Antibody variants against an HTH AsnC-type domain-containing protein

The target is an HTH AsnC-type domain-containing protein, HTH standing for helix-turn-helix. The chain used here may be only one domain of it.

Target sequence: MDTIDRRLLALLRHDARAAVADLAIALGVSRGTVTNRMAKLQRDGVIAGYTVRLGAEADPDGIRAWTAIAVEGHQQRVVQALLGEAGIAALHDTNGRWDLLAELRVGSLAELSKVLERVRAIPGVSASETSVHLHSYRT

The site runs from a strand at Ala70 and Val71, through a loop of Glu72, Gly73 and His74, into a helix bearing Gln75, Gln76 and Arg77. Two other stretches complete it: Thr94 with Gly96 to Asp99, and Pro123, Gly124, Ser126 and Ala127.

The binder is an antibody Fv. Its residues are marked HC for the heavy chain or LC for the light chain, and are numbered sequentially along each chain rather than by an antibody scheme.

Starting sequences: VH: EVTLKESGPALVKPTQTLTLTCTFSGFSGSGEGIRAGWIRQPPGKALEWLANIYKADRKHYNPSLKNRLTISKDTSKNQVVLTMTNMDPVDTATYYCARRDNGDIWVWGQGTMVTVSS VL: DIQMTQSPSSLSASVGDRVTITCLASEDVYGEVAWYQQKPGKAPKLLIYAADNLQSGVPSRFSGSGSGTDYTLTISSLQPEDFATYYCQQELNGKFTFGGGTKVEIK

Predicted structure:
Amino acid sequence: MDTIDRRLLALLRHDARAAVADLAIALGVSRGTVTNRMAKLQRDGVIAGYTVRLGAEADPDGIRAWTAIAVEGHQQRVVQALLGEAGIAALHDTNGRWDLLAELRVGSLAELSKVLERVRAIPGVSASETSVHLHSYRT
Amino acid sequence: EVTLKESGPALVKPTQTLTLTCTFSGFSGSGEGIRAGWIRQPPGKALEWLANIYKADRKHYNPSLKNRLTISKDTSKNQVVLTMTNMDPVDTATYYCARRDNGDIWVWGQGTMVTVSS
Amino acid sequence: DIQMTQSPSSLSASVGDRVTITCLASEDVYGEVAWYQQKPGKAPKLLIYAADNLQSGVPSRFSGSGSGTDYTLTISSLQPEDFATYYCQQELNGKFTFGGGTKVEIK
């Protein structure tokens, strides 16, 4: 991935609906180059797709939180149980004092409470700490 | 490859405090992430768990021995330390340290024999 | 505290025999069971982890099974090098409990 590709991606991350002509001007290349580079980036999986970002009031899963999880049982079993939880949008191994970090996206605080209850009940989970996102400044 | 080595006295007198150290080498992680434990085996007898230490200094002890045991880690030296007070001849055993590795299994040291006698 | 009741405490068997060793947990351990082999003067060697996963380098004649409170180690065809003491271990919630051991002796 070269400098043109990186600049193209940055422009598309700012405005994915920018016209090819405007992208070409901004990059200092032909429209054909922009079109070919976009096609290459999609074919190669660098651009995985496009989507819409909903405003907080329109988003059915507008409650977001991070849950840090300590595991003292077998981590693979805990991970498999967590991957079965629909309210978990992302799950990562982490270094430091916690073993796992889960990103939660749910439609209500009541749903959040039920998800957290199930997480704490997973055999091998010894502790958890949840931070609900109150306001997002940048996502 | 991560290796473990137990160290400590081979002979301890009754009532003395035993201090055992497990040293980890060959890893590049933070000592804060060390997850380790101690197990002993008296000659001719079954394995007996002593203590475990996890991230965020979470500790667990064998309930029958908890008043005699202290487990700690020294993250700067990549060491885990077990202290056992008021040693008695029945505490004569081989002492093993173990570490939970990246594959989520426990890797054992070779063990060190501790004899408690007057 | 979770107790592990291992049986039998000893057995005599011939080369080629099928050997079965059991462990009963005092409560559900959710498959958090390991099996170890130990020969005299040596540290225990891991055979099976998470109830039924064979550790790398362990012969396929060893297998683990079970769920809930009941767990089993099976040696499908006993070999001369398998005469040893075997231990089950639970590791749920960051604590270990070992079974009492099973000494497998040559007949």

Nothing here has been measured in an assay: all structures and effects on binding are a model's predictions. Each mutant is made from the best design so far, the incumbent, and compared with it. The first incumbent is the starting design, which cannot be placed reliably on the target.

1. HC Tyr54→Arg in CDR-H2 is paired with LC Tyr30→Trp in CDR-L1. With no reliable placement, neither tyrosine has a known partner. The mutant scores below the incumbent and is dropped. Its own placement is also uncertain, so contacts cannot show whether the added charge or the larger ring is responsible.

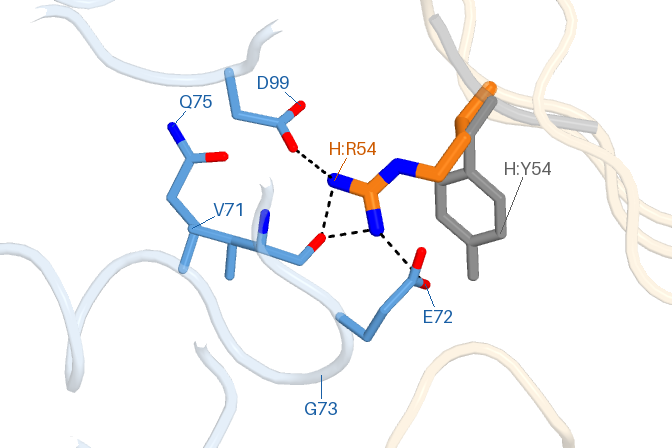
HC Tyr54→Arg, with the old binder laid onto the new pose, shows the old side chain in gray, the new in orange, and target Val71, Glu72, Gly73, Gln75 and Asp99 in blue. Here and below, any dashes link polar atoms that lie close in one sampled model; the description keeps to bonds found in a majority of the models.

2. HC Arg35→Asn in CDR-H1 and HC Lys55→Glu in CDR-H2 replace two basic residues whose contacts are undefined. Predicted affinity decreases, and neither change is kept. No dependable pose emerges. Losing positive charge may be unfavorable at a site containing target Glu72 and Asp99, but that is conjecture.

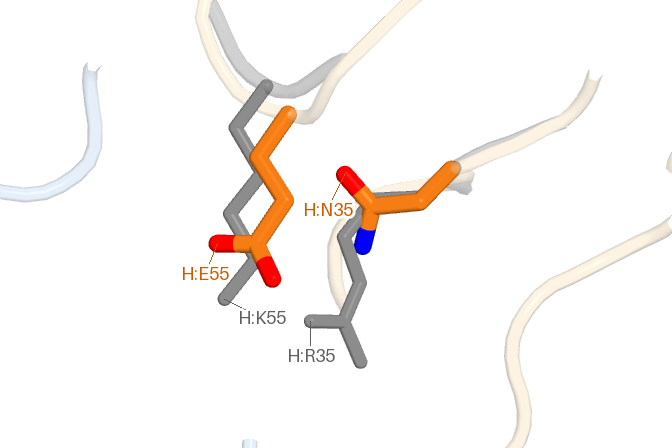
HC Lys55→Glu and HC Arg35→Asn appear with the old binder laid onto the new pose and no target residue near enough to draw.

3. HC Asp104→Gln exchanges a CDR-H3 acid, with no assignable partner, for a longer, neutral amide. The score is about the same, so the incumbent stays. The glutamine lies against target His74 and hydrogen-bonds to it, a reminder that a plausible contact need not bring an advantage.

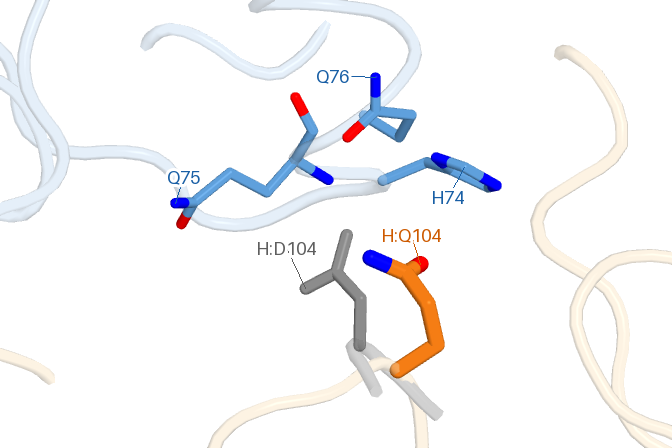
HC Asp104→Gln is shown beside target His74, Gln75 and Gln76.

4. HC Arg58→Gln removes a charge from CDR-H2, while LC Gly31→Tyr adds a ring to CDR-L1. What the old residues touch is unknown. Predicted binding is essentially unchanged, and the pair is set aside. Neither new residue can be positioned with confidence.

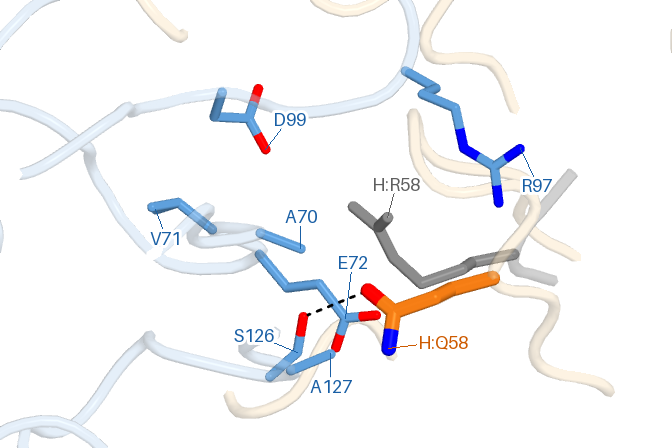
HC Arg58→Gln is drawn with target residues including Glu72, Arg97, Asp99 and Ser126.

5. HC His60→Lys in CDR-H2 accompanies HC Asp104→Leu in CDR-H3, both at positions without established contacts. This mutant is inferior by the score and is discarded. Its pose remains unsettled, leaving the loss unexplained.

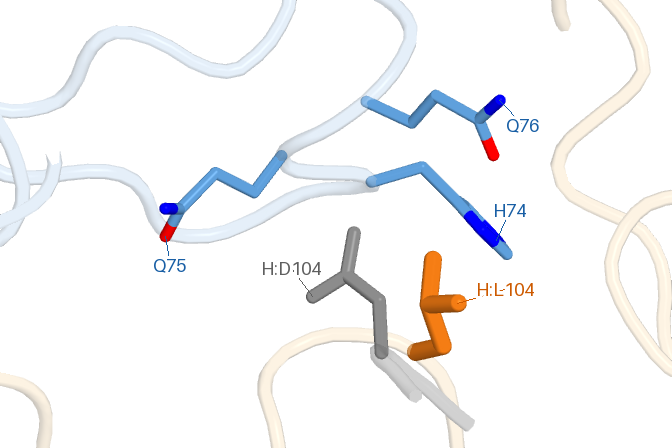
HC Asp104→Leu appears near target His74, Gln75 and Gln76.

6. HC Arg58→Tyr puts an aromatic ring in place of a flexible cation whose partners are unresolved. The mutant is predicted to bind more weakly, so arginine stays. The cost belongs to this one change, though there is no trustworthy pose to show whether charge or shape matters.

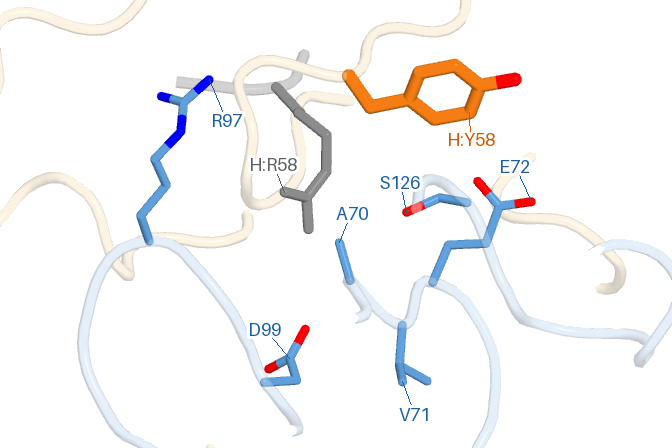
HC Arg58→Tyr is shown with target Ala70 to Glu72, Arg97, Asp99 and Ser126.

7. LC Glu32→Leu in CDR-L1 and LC Ala50→Tyr in CDR-L2 add hydrophobic surface where the old residues have no defined contacts. The mutant scores about level with the incumbent and is not adopted. Both new side chains rest against target His74, suggesting that simply covering this ring offers little net benefit.

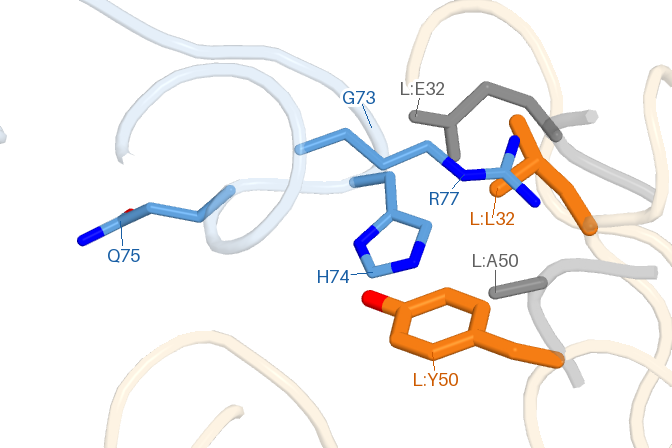
LC Glu32→Leu and LC Ala50→Tyr are drawn with target Gly73, His74, Gln75 and Arg77.

8. HC Gly33→Phe and HC Lys55→Phe place rings in CDR-H1 and CDR-H2, replacing residues with no known partners. The result scores below the incumbent, and both changes are dropped. The pose is still uncertain. Added bulk, reduced backbone freedom or lost charge could each contribute.

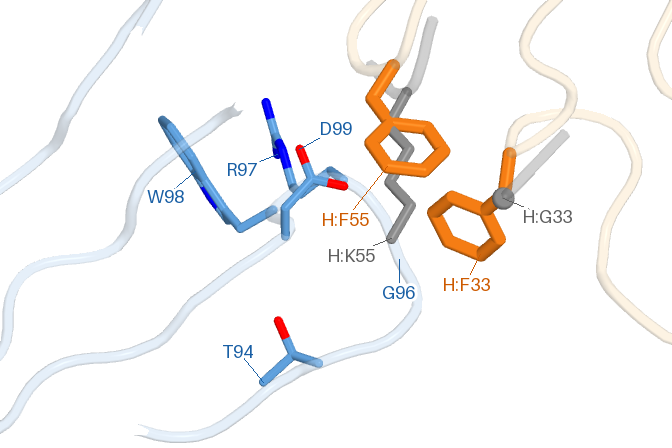
HC Lys55→Phe and HC Gly33→Phe appear with target Thr94 and Gly96 to Asp99.

9. LC Glu91→Arg reverses the charge of a CDR-L3 residue whose contacts are undetermined. Predicted affinity hardly moves, and glutamate is retained. The arginine only grazes target Glu72, perhaps too lightly for the opposite charges to help.

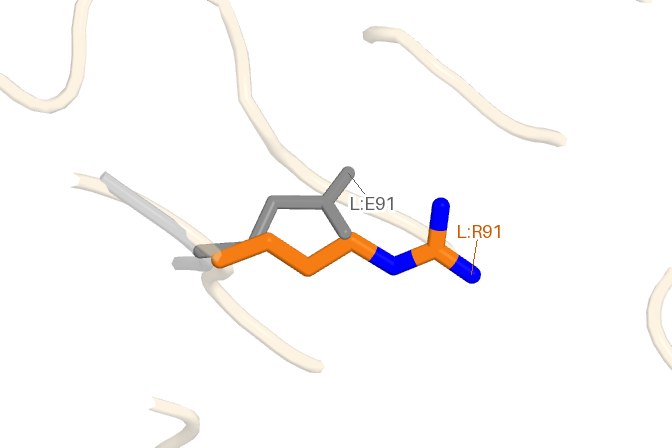
LC Glu91→Arg is shown with no target residue close enough to draw.

10. HC Tyr54→His shrinks a CDR-H2 ring, and LC Gly94→Glu adds an acid to CDR-L3. Neither old residue has a reliable location on the target. By the score the mutant is inferior, and it is left behind. No credible pose is available to separate the two effects.

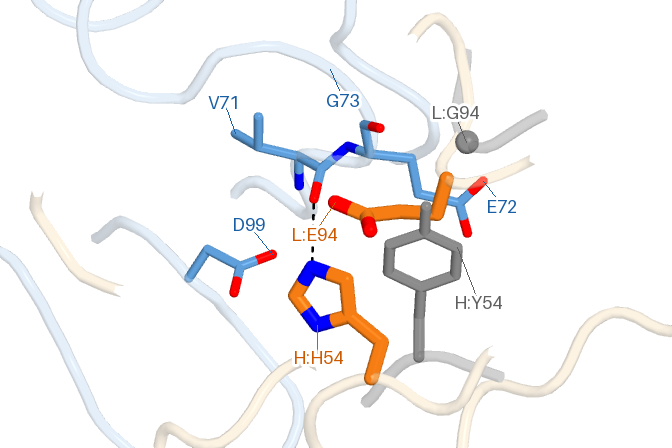
HC Tyr54→His and LC Gly94→Glu are drawn with target Val71, Glu72, Gly73 and Asp99.

11. LC Gly94→Asp alone puts a shorter acid at that same glycine, whose contacts are still unknown. Predicted affinity decreases, so glycine stays. Again there is no firm pose. Both mutants with an acid here lose ground, which suggests that the position disfavors negative charge or needs glycine's small size and flexibility.

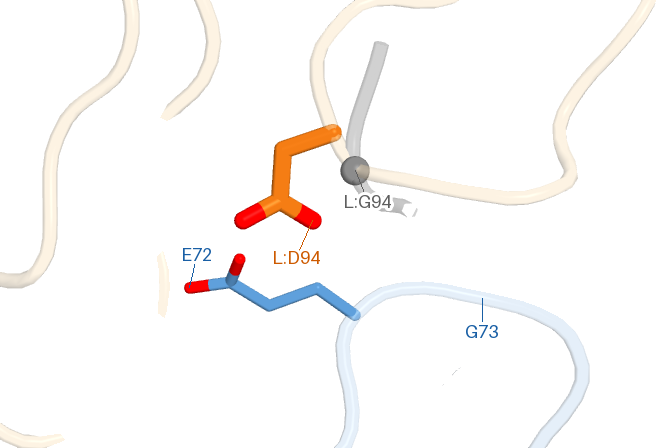
LC Gly94→Asp appears beside target Glu72 and Gly73.

12. LC Glu32→Asp shortens a CDR-L1 acid by one methylene group. The glutamate has no defined partner. The mutant scores far above the incumbent and takes its place. The binder now has a confident pose, in which the aspartate forms a salt bridge with target Arg77, lies against target His74 and hydrogen-bonds to that histidine's backbone. The shorter side chain probably holds its carboxylate where it can engage both residues. Glutamate has the same charge but a different reach, and the leucine of mutant 7 can make neither polar interaction with its side chain.

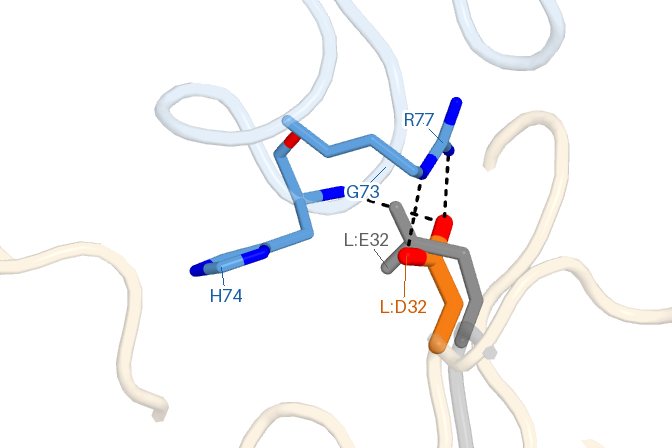
LC Glu32→Asp is shown with target Gly73, His74 and Arg77.

13. LC Tyr30→Asp brings another acid into CDR-L1. The tyrosine lies against target Arg77 and Pro123, and its backbone hydrogen-bonds to that arginine. The mutant is predicted to bind far more weakly and is rejected. Aspartate keeps the backbone bond and adds a salt bridge to target Arg77, but the ring's packing is gone. Elsewhere, LC Asp32 loses its hydrogen bond to target His74, LC Leu92 leaves target Pro123, and LC Asn93 loses its backbone bond to target Glu72. HC Lys55 and HC Ala56 gain contact with target Trp98, and the alanine also gains a backbone bond to target Arg97. The ring seems to seat the light chain in a way these new contacts cannot replace.

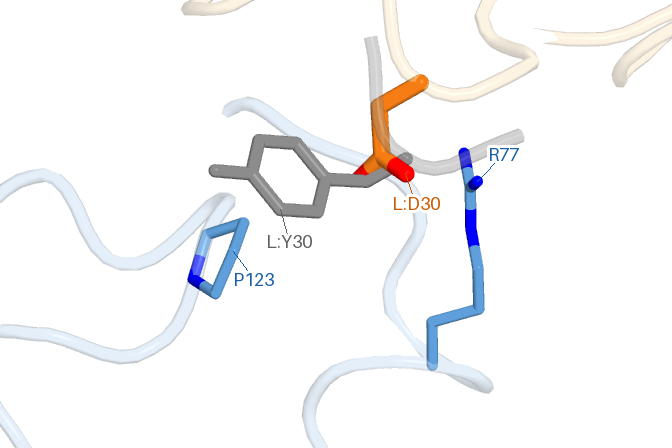
LC Tyr30→Asp is drawn beside target Arg77 and Pro123.

14. HC Arg35→Lys in CDR-H1 comes with HC Ala56→Leu in CDR-H2. The arginine forms a salt bridge with target Asp99, and the alanine touches target Arg97. Predicted affinity increases, and this mutant becomes the incumbent, with LC Asp32 carried along. Lysine preserves the salt bridge and adds a hydrogen bond to the backbone of target Val71, while leucine reaches both target Arg97 and Trp98. Nearby, HC Lys55 now meets target Gly96 and bonds to its backbone, and HC Arg58 settles against target Ser126. A better-placed charge and fuller nonpolar packing may both help, but neither change is tested alone.

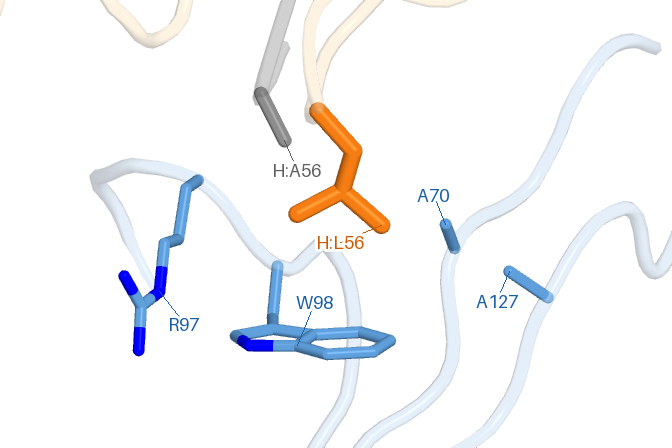
HC Ala56→Leu appears with target Ala70, Arg97, Trp98 and Ala127.

15. HC Arg58→Ser and HC Asp104→Thr replace two charges with small hydroxyl-bearing side chains. The arginine contacts target Glu72 and Ser126, forming a salt bridge with the former. The aspartate rests on target His74 and hydrogen-bonds to the target backbone at Gln75 and Gln76. The score stays about the same, and the incumbent holds. Serine hydrogen-bonds to target Glu72, while threonine merely brushes target His74. The lost interactions may be worth little overall, since charged groups must shed water to make them.

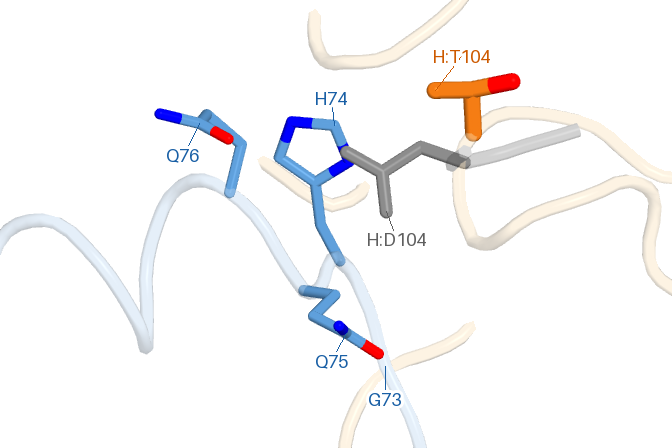
HC Asp104→Thr is shown with target Gly73 to Gln76.

16. HC Arg100→Gln in CDR-H3 is combined with LC Leu92→Lys in CDR-L3. The arginine hydrogen-bonds to the backbone of target Gly73, and the leucine sits against target Pro123. There is no appreciable difference in predicted binding, and neither change is kept. Glutamine preserves the bond to target Gly73, and LC Glu91 gains one there too. The lysine finds no lasting contact, LC Asn93 and LC Gly94 lose their backbone bonds to target Glu72, and the asparagine also releases target Gly124. The contacts do not readily explain why these losses cost so little.

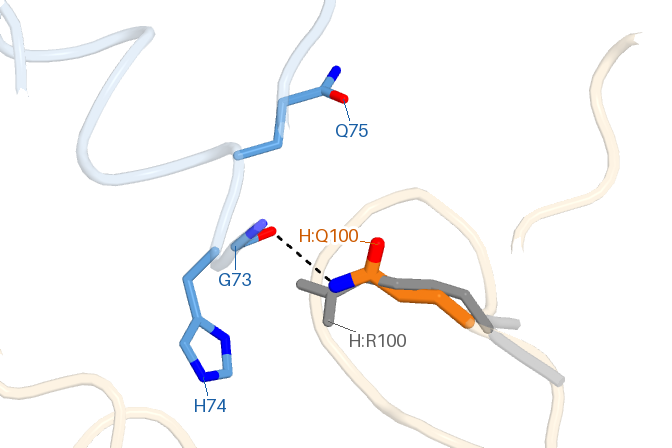
HC Arg100→Gln is drawn with target Gly73, His74 and Gln75.

17. HC Asp104→Leu is paired with LC Gly31→Tyr. The aspartate engages target His74 and the backbone of target Gln75 and Gln76, whereas the glycine has no consistent contact. The mutant scores below the incumbent and is dropped. Leucine makes only a hydrogen bond from its own backbone to target His74, tyrosine finds no stable partner, and LC Leu92 loses touch with target Pro123. Leucine at HC 104 also appears in the inferior mutant 5, while mutants with glutamine or threonine hold level. A preference for polarity is therefore plausible, although leucine is never tried alone.

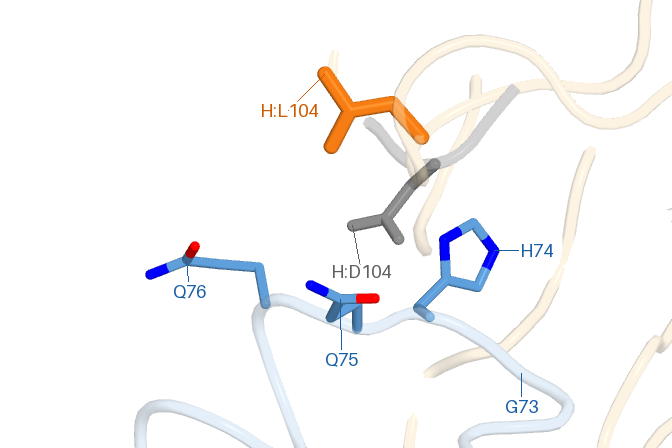
HC Asp104→Leu appears beside target Gly73 to Gln76.

The best design overall is mutant 14, carrying LC Glu32→Asp, HC Arg35→Lys and HC Ala56→Leu. It scores far above the starting design, and its interface is modelled with confidence.

Final sequences: VH: EVTLKESGPALVKPTQTLTLTCTFSGFSGSGEGIKAGWIRQPPGKALEWLANIYKLDRKHYNPSLKNRLTISKDTSKNQVVLTMTNMDPVDTATYYCARRDNGDIWVWGQGTMVTVSS VL: DIQMTQSPSSLSASVGDRVTITCLASEDVYGDVAWYQQKPGKAPKLLIYAADNLQSGVPSRFSGSGSGTDYTLTISSLQPEDFATYYCQQELNGKFTFGGGTKVEIK

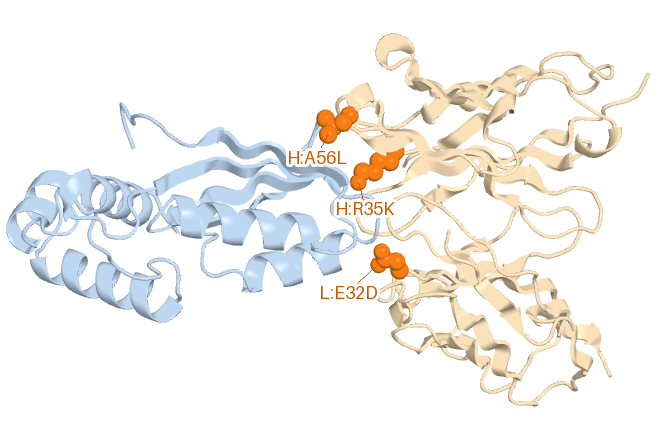
The whole final complex shows the target in pale blue, the binder in pale orange, and side chains that differ from the start as orange spheres.

The predictions favor, most clearly, two features of CDR-L1: a short acid at LC 32 that engages target His74 and Arg77, and a tyrosine at LC 30 that covers target Arg77 and Pro123. In the heavy chain they favor, as a pair, lysine at HC 35 beside target Val71 and Asp99 and leucine at HC 56 against target Arg97 and Trp98. HC Lys55 lies along target Gly96 to Asp99 and also pairs with that acid. Both mutants that replace it score lower, though each carries a second change.

Around target Glu72, the modelled interface uses HC Tyr54, HC Arg58 and HC His60, together with the backbones of LC Asn93 and LC Gly94. There appears to be latitude for glutamine or serine at HC 58, glutamine at HC 100 and polar residues at HC 104. The predictions argue against lengthening the acid at LC 32, trading the LC 30 ring for an acid, placing an acid at LC 94 or tyrosine at HC 58, and, less certainly, putting leucine at HC 104.